Designing an antibody Fv against a DUF5050 domain-containing protein

Target, the DUF5050 domain-containing protein of Butyrivibrio crossotus: MGVTAINVERIWLVKDKILYSKADEEKLYIMSIDGNNKELLMDNVEPVQVNSDDTYICILDSKRKVYVIEENGFKYIGEYDIEDNENLMGPDKGNLYFTTFNENGIDVRKISIT

Starting Fv, with heavy and light chains each numbered sequentially: VH: QVQLQESGAEVMKPGASVKISCKATGYIFTDYSMEWVKQRPGHGLEWIGEIILIINIGYYNEKFKGKATFTADTSSNTAYMQLSSLTSEDSAVYYCARLTSKGSYWGQGTTLTVSS VL: DIELTQSPATLSVTPGDSVSLSCRASQSVKSYLHWYQQKSHESPRLLIKYATELASGIPSRFSGSGSGTDFTLSINSVETEDFGMYFCQQNYDALLTFGGGTKLEIK

Here is the predicted structure of the unmutated complex.
Amino acid sequence: MGVTAINVERIWLVKDKILYSKADEEKLYIMSIDGNNKELLMDNVEPVQVNSDDTYICILDSKRKVYVIEENGFKYIGEYDIEDNENLMGPDKGNLYFTTFNENGIDVRKISIT
Amino acid sequence: QVQLQESGAEVMKPGASVKISCKATGYIFTDYSMEWVKQRPGHGLEWIGEIILIINIGYYNEKFKGKATFTADTSSNTAYMQLSSLTSEDSAVYYCARLTSKGSYWGQGTTLTVSS
Amino acid sequence: DIELTQSPATLSVTPGDSVSLSCRASQSVKSYLHWYQQKSHESPRLLIKYATELASGIPSRFSGSGSGTDFTLSINSVETEDFGMYFCQQNYDALLTFGGGTKLEIK
């Protein structure tokens, strides 16, 4: 689960890049780890969690959407709805996993990114 | 209450350097970037750049690269902008600001006059 | 760089008049366009955020409209405290830019 306060600046490390969310701007920037080459990665987003693997970057929005970007070339792939009680897991081998705690254990909803 | 307090007015000669301070109070200093803005008499506002305080990295408008340098002292909640190789074109009011859309907070402005 | 062009440069009006100020962007900024007021010897004050949203504490006689490249700030029934400079600002791009301003002055 990501941070509940969405009105402050946040950063995430993805390999050798920094993903940067400026407070209250509803945007996600990407920049080199030394601060050079800052550019807009995605607009209309309030990021609260970023997960990634070798292929995909997955961004959880405060409005309970998950956006998927292909890491090479930062190509937008798609978006998925996540329920209020679900947690974002993955990406892993082309899939997302949305998990829910209940009285009998953990339920998993598997989403193919393709 | 969020407050940004800048250092006092400066009168400088061409070729000198000056360092303007901006002390922040009323919020967690590293939660937000600090912006720097130039306003010349009769001109609009120019964004100089920002310092991303959580990682202590400056991002500059290309027009001001080599002219402006951002630093900060997190122990005193103070951001700094140094202007180098001053010319008459650097005469302006300089603001520090926190330009988030939830709350726009500006310093009182620092007047810099560069004259021979 | 995204250039913001404001017009007119000066508006001379009588209190009670209604006015519209224009801001035109050189390329789309979607709704990432904000309006500031600056009175003489004061720091700028945020009026409108995201093209249409009234900032906290701003009177309802102020309103904003537009998206993309063409934006308008409207003041319904100008009051004496409204005289001053008005600037648009975009933060769509990594490089923030301001318009040249419109001076609202008493006729």

All structures and binding changes here are computational predictions, not measurements.

1. With heavy Y to F at position 32, plus light Y to F at 32, Y to K at 92 and D to S at 93, the predicted complex is weaker. Both phenylalanines keep packing but, lacking hydroxyls, lose hydrogen bonds to the target backbone at N7, E26 and N44. Light K92 forms a salt bridge with target D43, apparently poor compensation for lost contacts with K27 and L40. The start remains the parent.

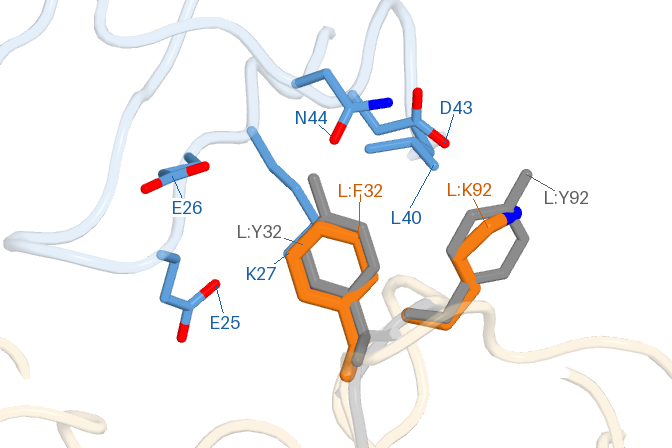
Light Y to F at 32 and Y to K at 92 near target E26, K27 and D43, with old side chains gray, new ones orange and target residues blue. The close-ups each come from a single predicted structure, whose polar contacts are dashed; the discussion ignores those that don't recur across predictions.

2. When heavy E to D at positions 35 and 50, heavy Y to Q at 59 and light Y to N at 32 are applied, binding is expected to weaken. Both shortened acids still reach target K22, but heavy D50 misses target K38. Light N32 trades ring packing and bonds to the target backbone for a hydrogen bond to K27.

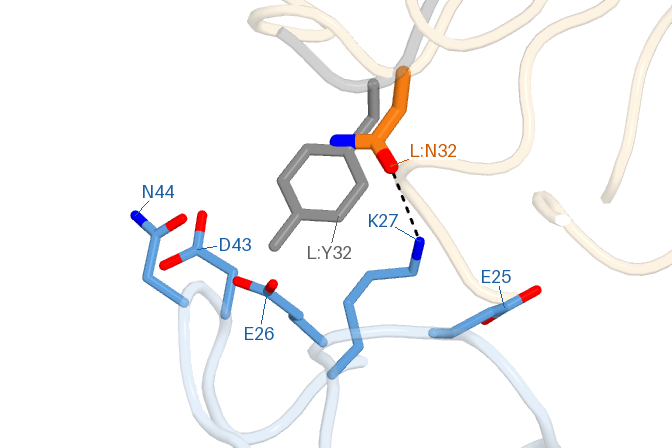
Light Y to N at 32 near target E26, K27 and N44.

3. The design bearing light Y to R at position 50 and L to I at 96 is predicted to bind better, and becomes the parent. Light R50 gives up the tyrosine's bonds to the backbone of target D24 and E25, while light I96 only grazes target K22. Light Y32 shifts a hydrogen bond from target E26 to E25. These contacts do not explain the gain.

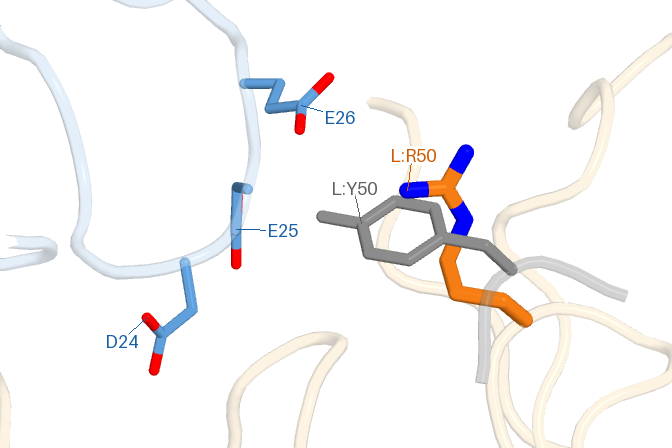
Light Y to R at 50 near target D24, E25 and E26.

4. The variant with heavy Y to K at position 32, E to Q at 50, Y to V at 59 and S to H at 101 shows greatly reduced predicted binding. It cannot be placed reliably on the target. In the parent, heavy E50 pairs with target K22 and K38, so neutralizing it may contribute.

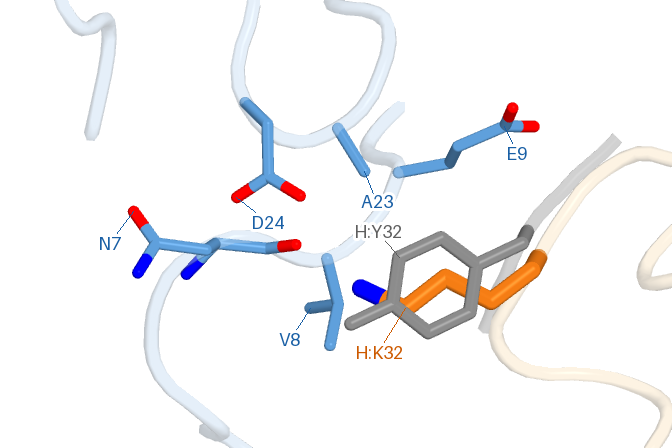
Heavy Y to K at 32, overlaid on the parent's pose near target N7 and A23.

5. Heavy Y to V at position 32 and Y to K at 59, with light N to F at 91 and Y to V at 92, are predicted to be very detrimental. The binding geometry is uncertain. Light F91 and V92 cannot supply the parent's side-chain hydrogen bonds to target E25 and D43, and heavy K59 might repel target K38.

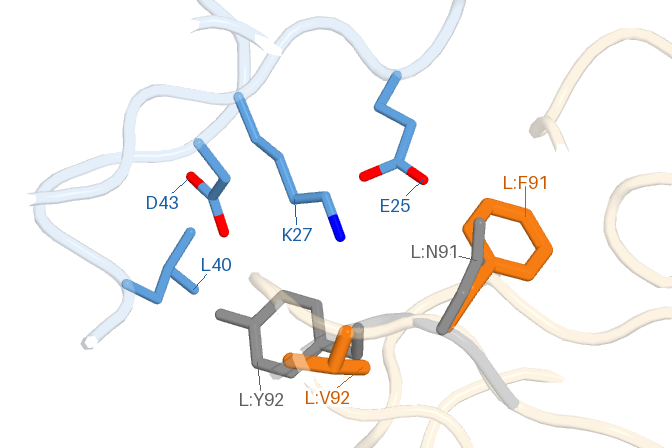
Light Y to V at 92 and N to F at 91, overlaid on the parent's pose near target E25, K27 and D43.

6. When heavy D to Y at position 31, S to R at 33, Y to W at 59 and S to N at 101 are introduced, the modelled complex is far weaker. No dependable arrangement emerges. The parent's small heavy S33 hydrogen-bonds to target E9 and Y20, where arginine may not fit.

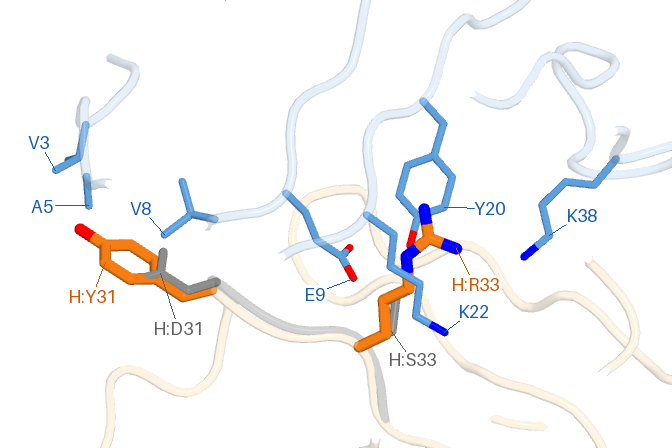
Heavy S to R at 33 and D to Y at 31, overlaid on the parent's pose near target V8, E9 and Y20.

7. With heavy T to N at position 100, heavy K to E at 102 and light D to G at 93, predicted binding strengthens, giving a new parent. Heavy N100 loses threonine's hydrogen bond to target D24 but lies against both D24 and E25. Heavy E102 still meets target D24 despite the charge reversal, and light G93 retains a backbone bond to target Y29. Heavy S101 and light Y32 gain contacts with target E25 and E26 respectively, suggesting a better fit around this loop.

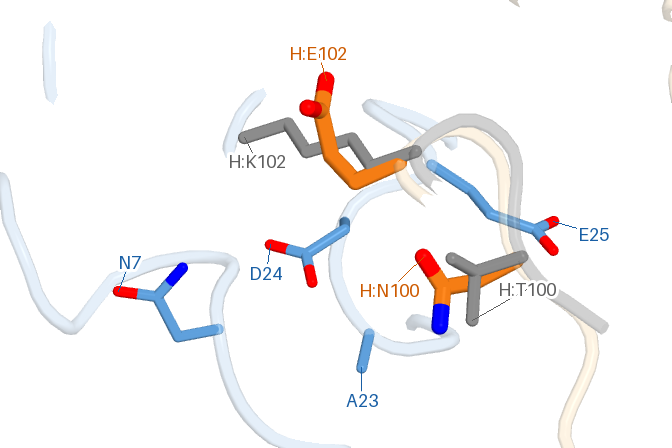
Heavy T to N at 100 and K to E at 102 near target A23, D24 and E25.

8. The design bearing heavy I to K at position 55, heavy Y to F at 59 and light Y to R at 32 is expected to bind far worse than the parent. Its placement is unresolved. Lysine probably suits target I11 and I18 poorly, while arginine replaces a ring resting on target K27 with a like charge.

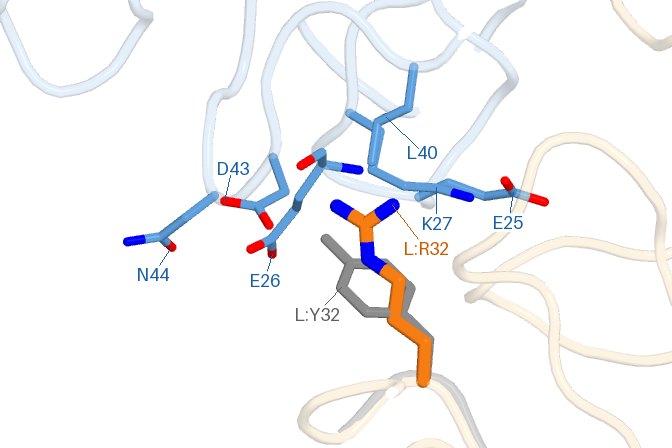
Light Y to R at 32, overlaid on the parent's pose near target E25, E26 and K27.

9. The variant with heavy N to D at position 100, heavy E to K at 102 and light R to Y at 50 shows sharply reduced computed binding. Both heavy positions loosen their hold on the acidic target loop, and the restored tyrosine only brushes it. Heavy D100 may be repelled by target D24 and E25, though its effect is not isolated.

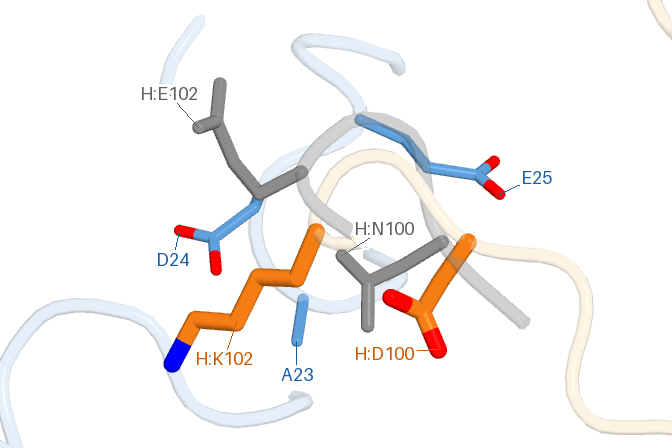
Heavy N to D at 100 and E to K at 102 near target A23, D24 and E25.

10. Heavy D to N at position 31, Y to L at 32, I to V at 55 and L to E at 99 are together predicted to be detrimental. Heavy N31 preserves the old contacts, but heavy L32 largely lets go of target N7 and A23, and the shorter heavy V55 misses target I18. Heavy E99 finds no lasting partner.

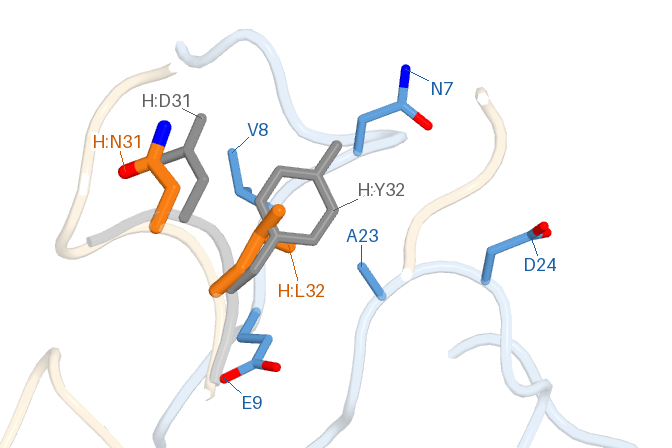
Heavy D to N at 31 and Y to L at 32 near target N7, V8 and A23.

11. When heavy S to R at position 101 and light N to Y at 91 are introduced, the computed complex is weaker. Heavy R101 and light R50 gain salt bridges to target E26, but target E25 loses its hydrogen bonds from light N91 and Y32. Those bonds may matter more than added charge pairing.

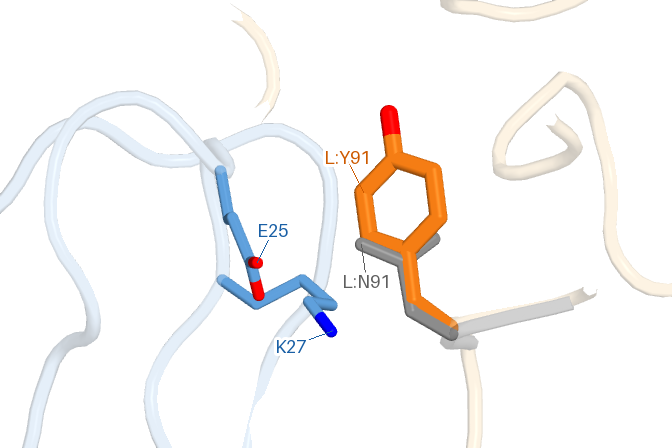
Light N to Y at 91 near target E25 and K27.

12. With heavy N to I at position 56 and G to S at 103, plus light A to Q at 55 and L to K at 95, binding is expected to strengthen, and this design becomes the parent. None of these positions consistently touches the target before or after. Heavy L99 gains a backbone hydrogen bond to target K22, so the substitutions may act indirectly, through loop shape.

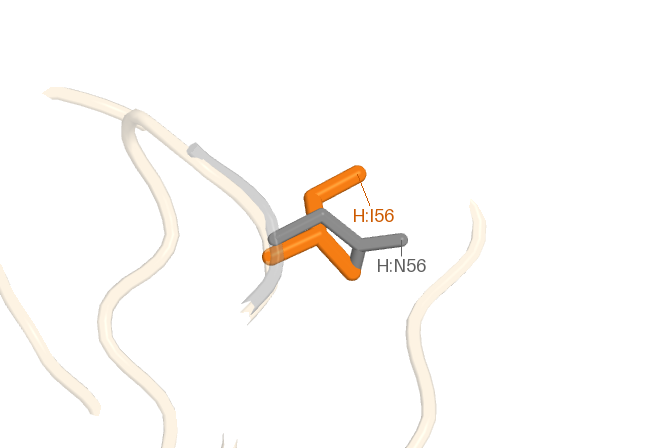
Heavy N to I at 56, with no target residue close enough to draw.

13. The design bearing heavy D to K at position 31, S to R at 33 and S to N at 101, plus light Y to L at 92, is predicted to bind far worse. No trustworthy structure results. Arginine may again crowd target E9, and leucine cannot reproduce the tyrosine's hydrogen bond to target D43.

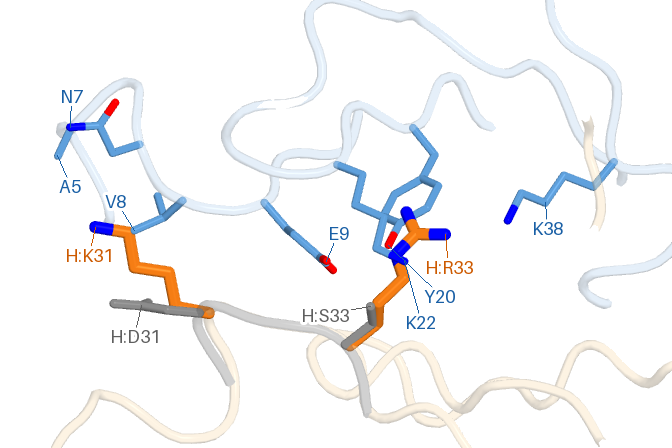
Heavy S to R at 33 and D to K at 31, overlaid on the parent's pose near target V8, E9 and Y20.

14. The variant with heavy I to L at position 57, L to G at 99 and S to A at 101 shows much poorer modelled binding. Heavy L57 settles against target G35, but heavy G99 loses the backbone bond to target K22, and heavy A101 scarcely reaches target E25. Neighboring contacts fade too, perhaps because glycine makes the loop more flexible.

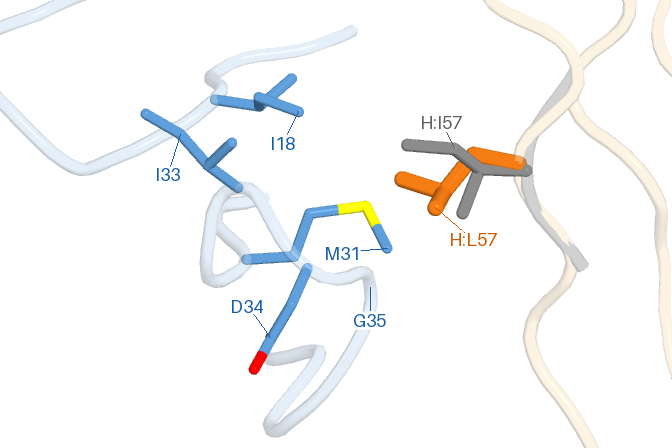
Heavy I to L at 57 near target I33, D34 and G35.

15. Heavy I to V at position 54 and E to I at 102, with light R to I at 50 and Y to R at 92, are expected to harm binding. The smaller heavy V54 loses close packing along target E9, R10 and I11. Light R92 pairs with target D43 but drops the backbone bond to K27, as lysine did there.

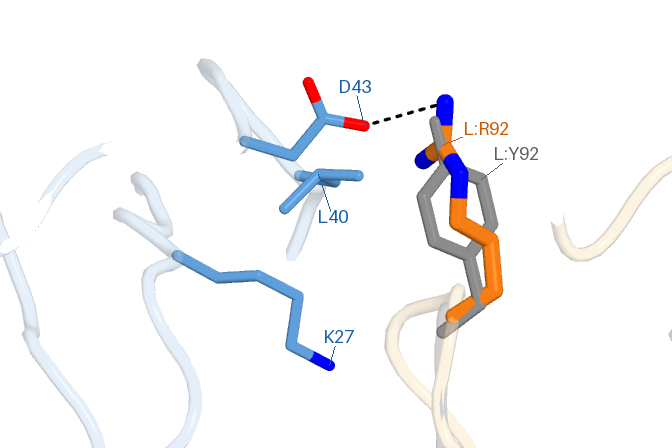
Light Y to R at 92 near target K27, L40 and D43.

16. With heavy Y to N at position 32, I to W at 52 and S to Y at 101, plus light A to Q at 94, the predicted complex is far weaker. Its contacts cannot be assigned. Tryptophan may overfill the space against target Y20 and M31, while asparagine removes the ring that lay on target A23.

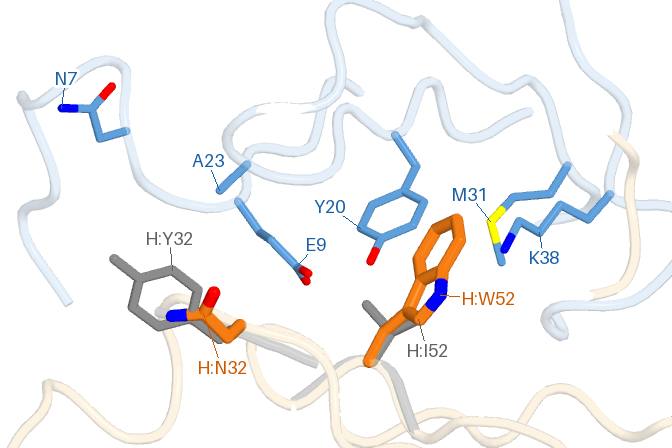
Heavy I to W at 52 and Y to N at 32, overlaid on the parent's pose near target Y20, A23 and M31.

The best overall is design 12, which also carries the substitutions of designs 3 and 7 and is predicted to bind far better than the start.

Its sequence: VH: QVQLQESGAEVMKPGASVKISCKATGYIFTDYSMEWVKQRPGHGLEWIGEIILIIIIGYYNEKFKGKATFTADTSSNTAYMQLSSLTSEDSAVYYCARLNSESSYWGQGTTLTVSS VL: DIELTQSPATLSVTPGDSVSLSCRASQSVKSYLHWYQQKSHESPRLLIKRATELQSGIPSRFSGSGSGTDFTLSINSVETEDFGMYFCQQNYGAKITFGGGTKLEIK

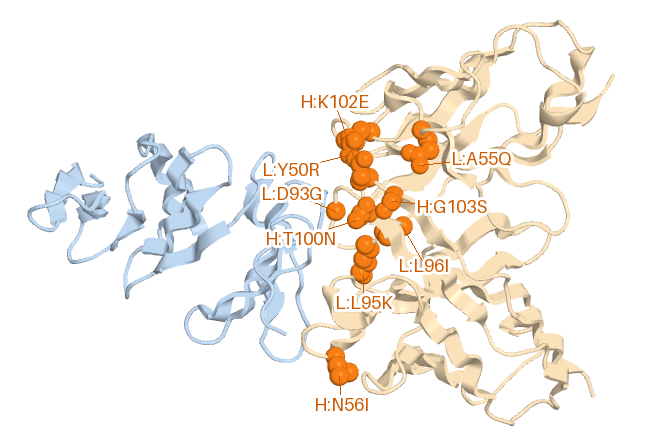
The whole final complex, with the target pale blue, the binder pale orange and side chains that differ from the start as orange spheres.

Because substitutions came in groups, preferences at single positions are inferences. The predictions favor heavy isoleucines at 52, 54 and 55 against target I11, I18, Y20 and M31, and heavy glutamates at 35 and 50 facing target K22 and K38. They favor tyrosine at heavy 59 for packing, and at heavy 32, light 32 and light 92 for both packing and hydrogen bonds. Small heavy S33 suits target E9, and light K30 complements target D43. Around target A23 to E25, compact, neutral polar residues fare best at heavy 100, heavy 101 and light 91, with heavy L99 retained alongside. The predictions disfavor bulk at heavy 33, 52 or 101, shortening or charging the hydrophobic contacts, and trading established hydrogen bonds for new salt bridges.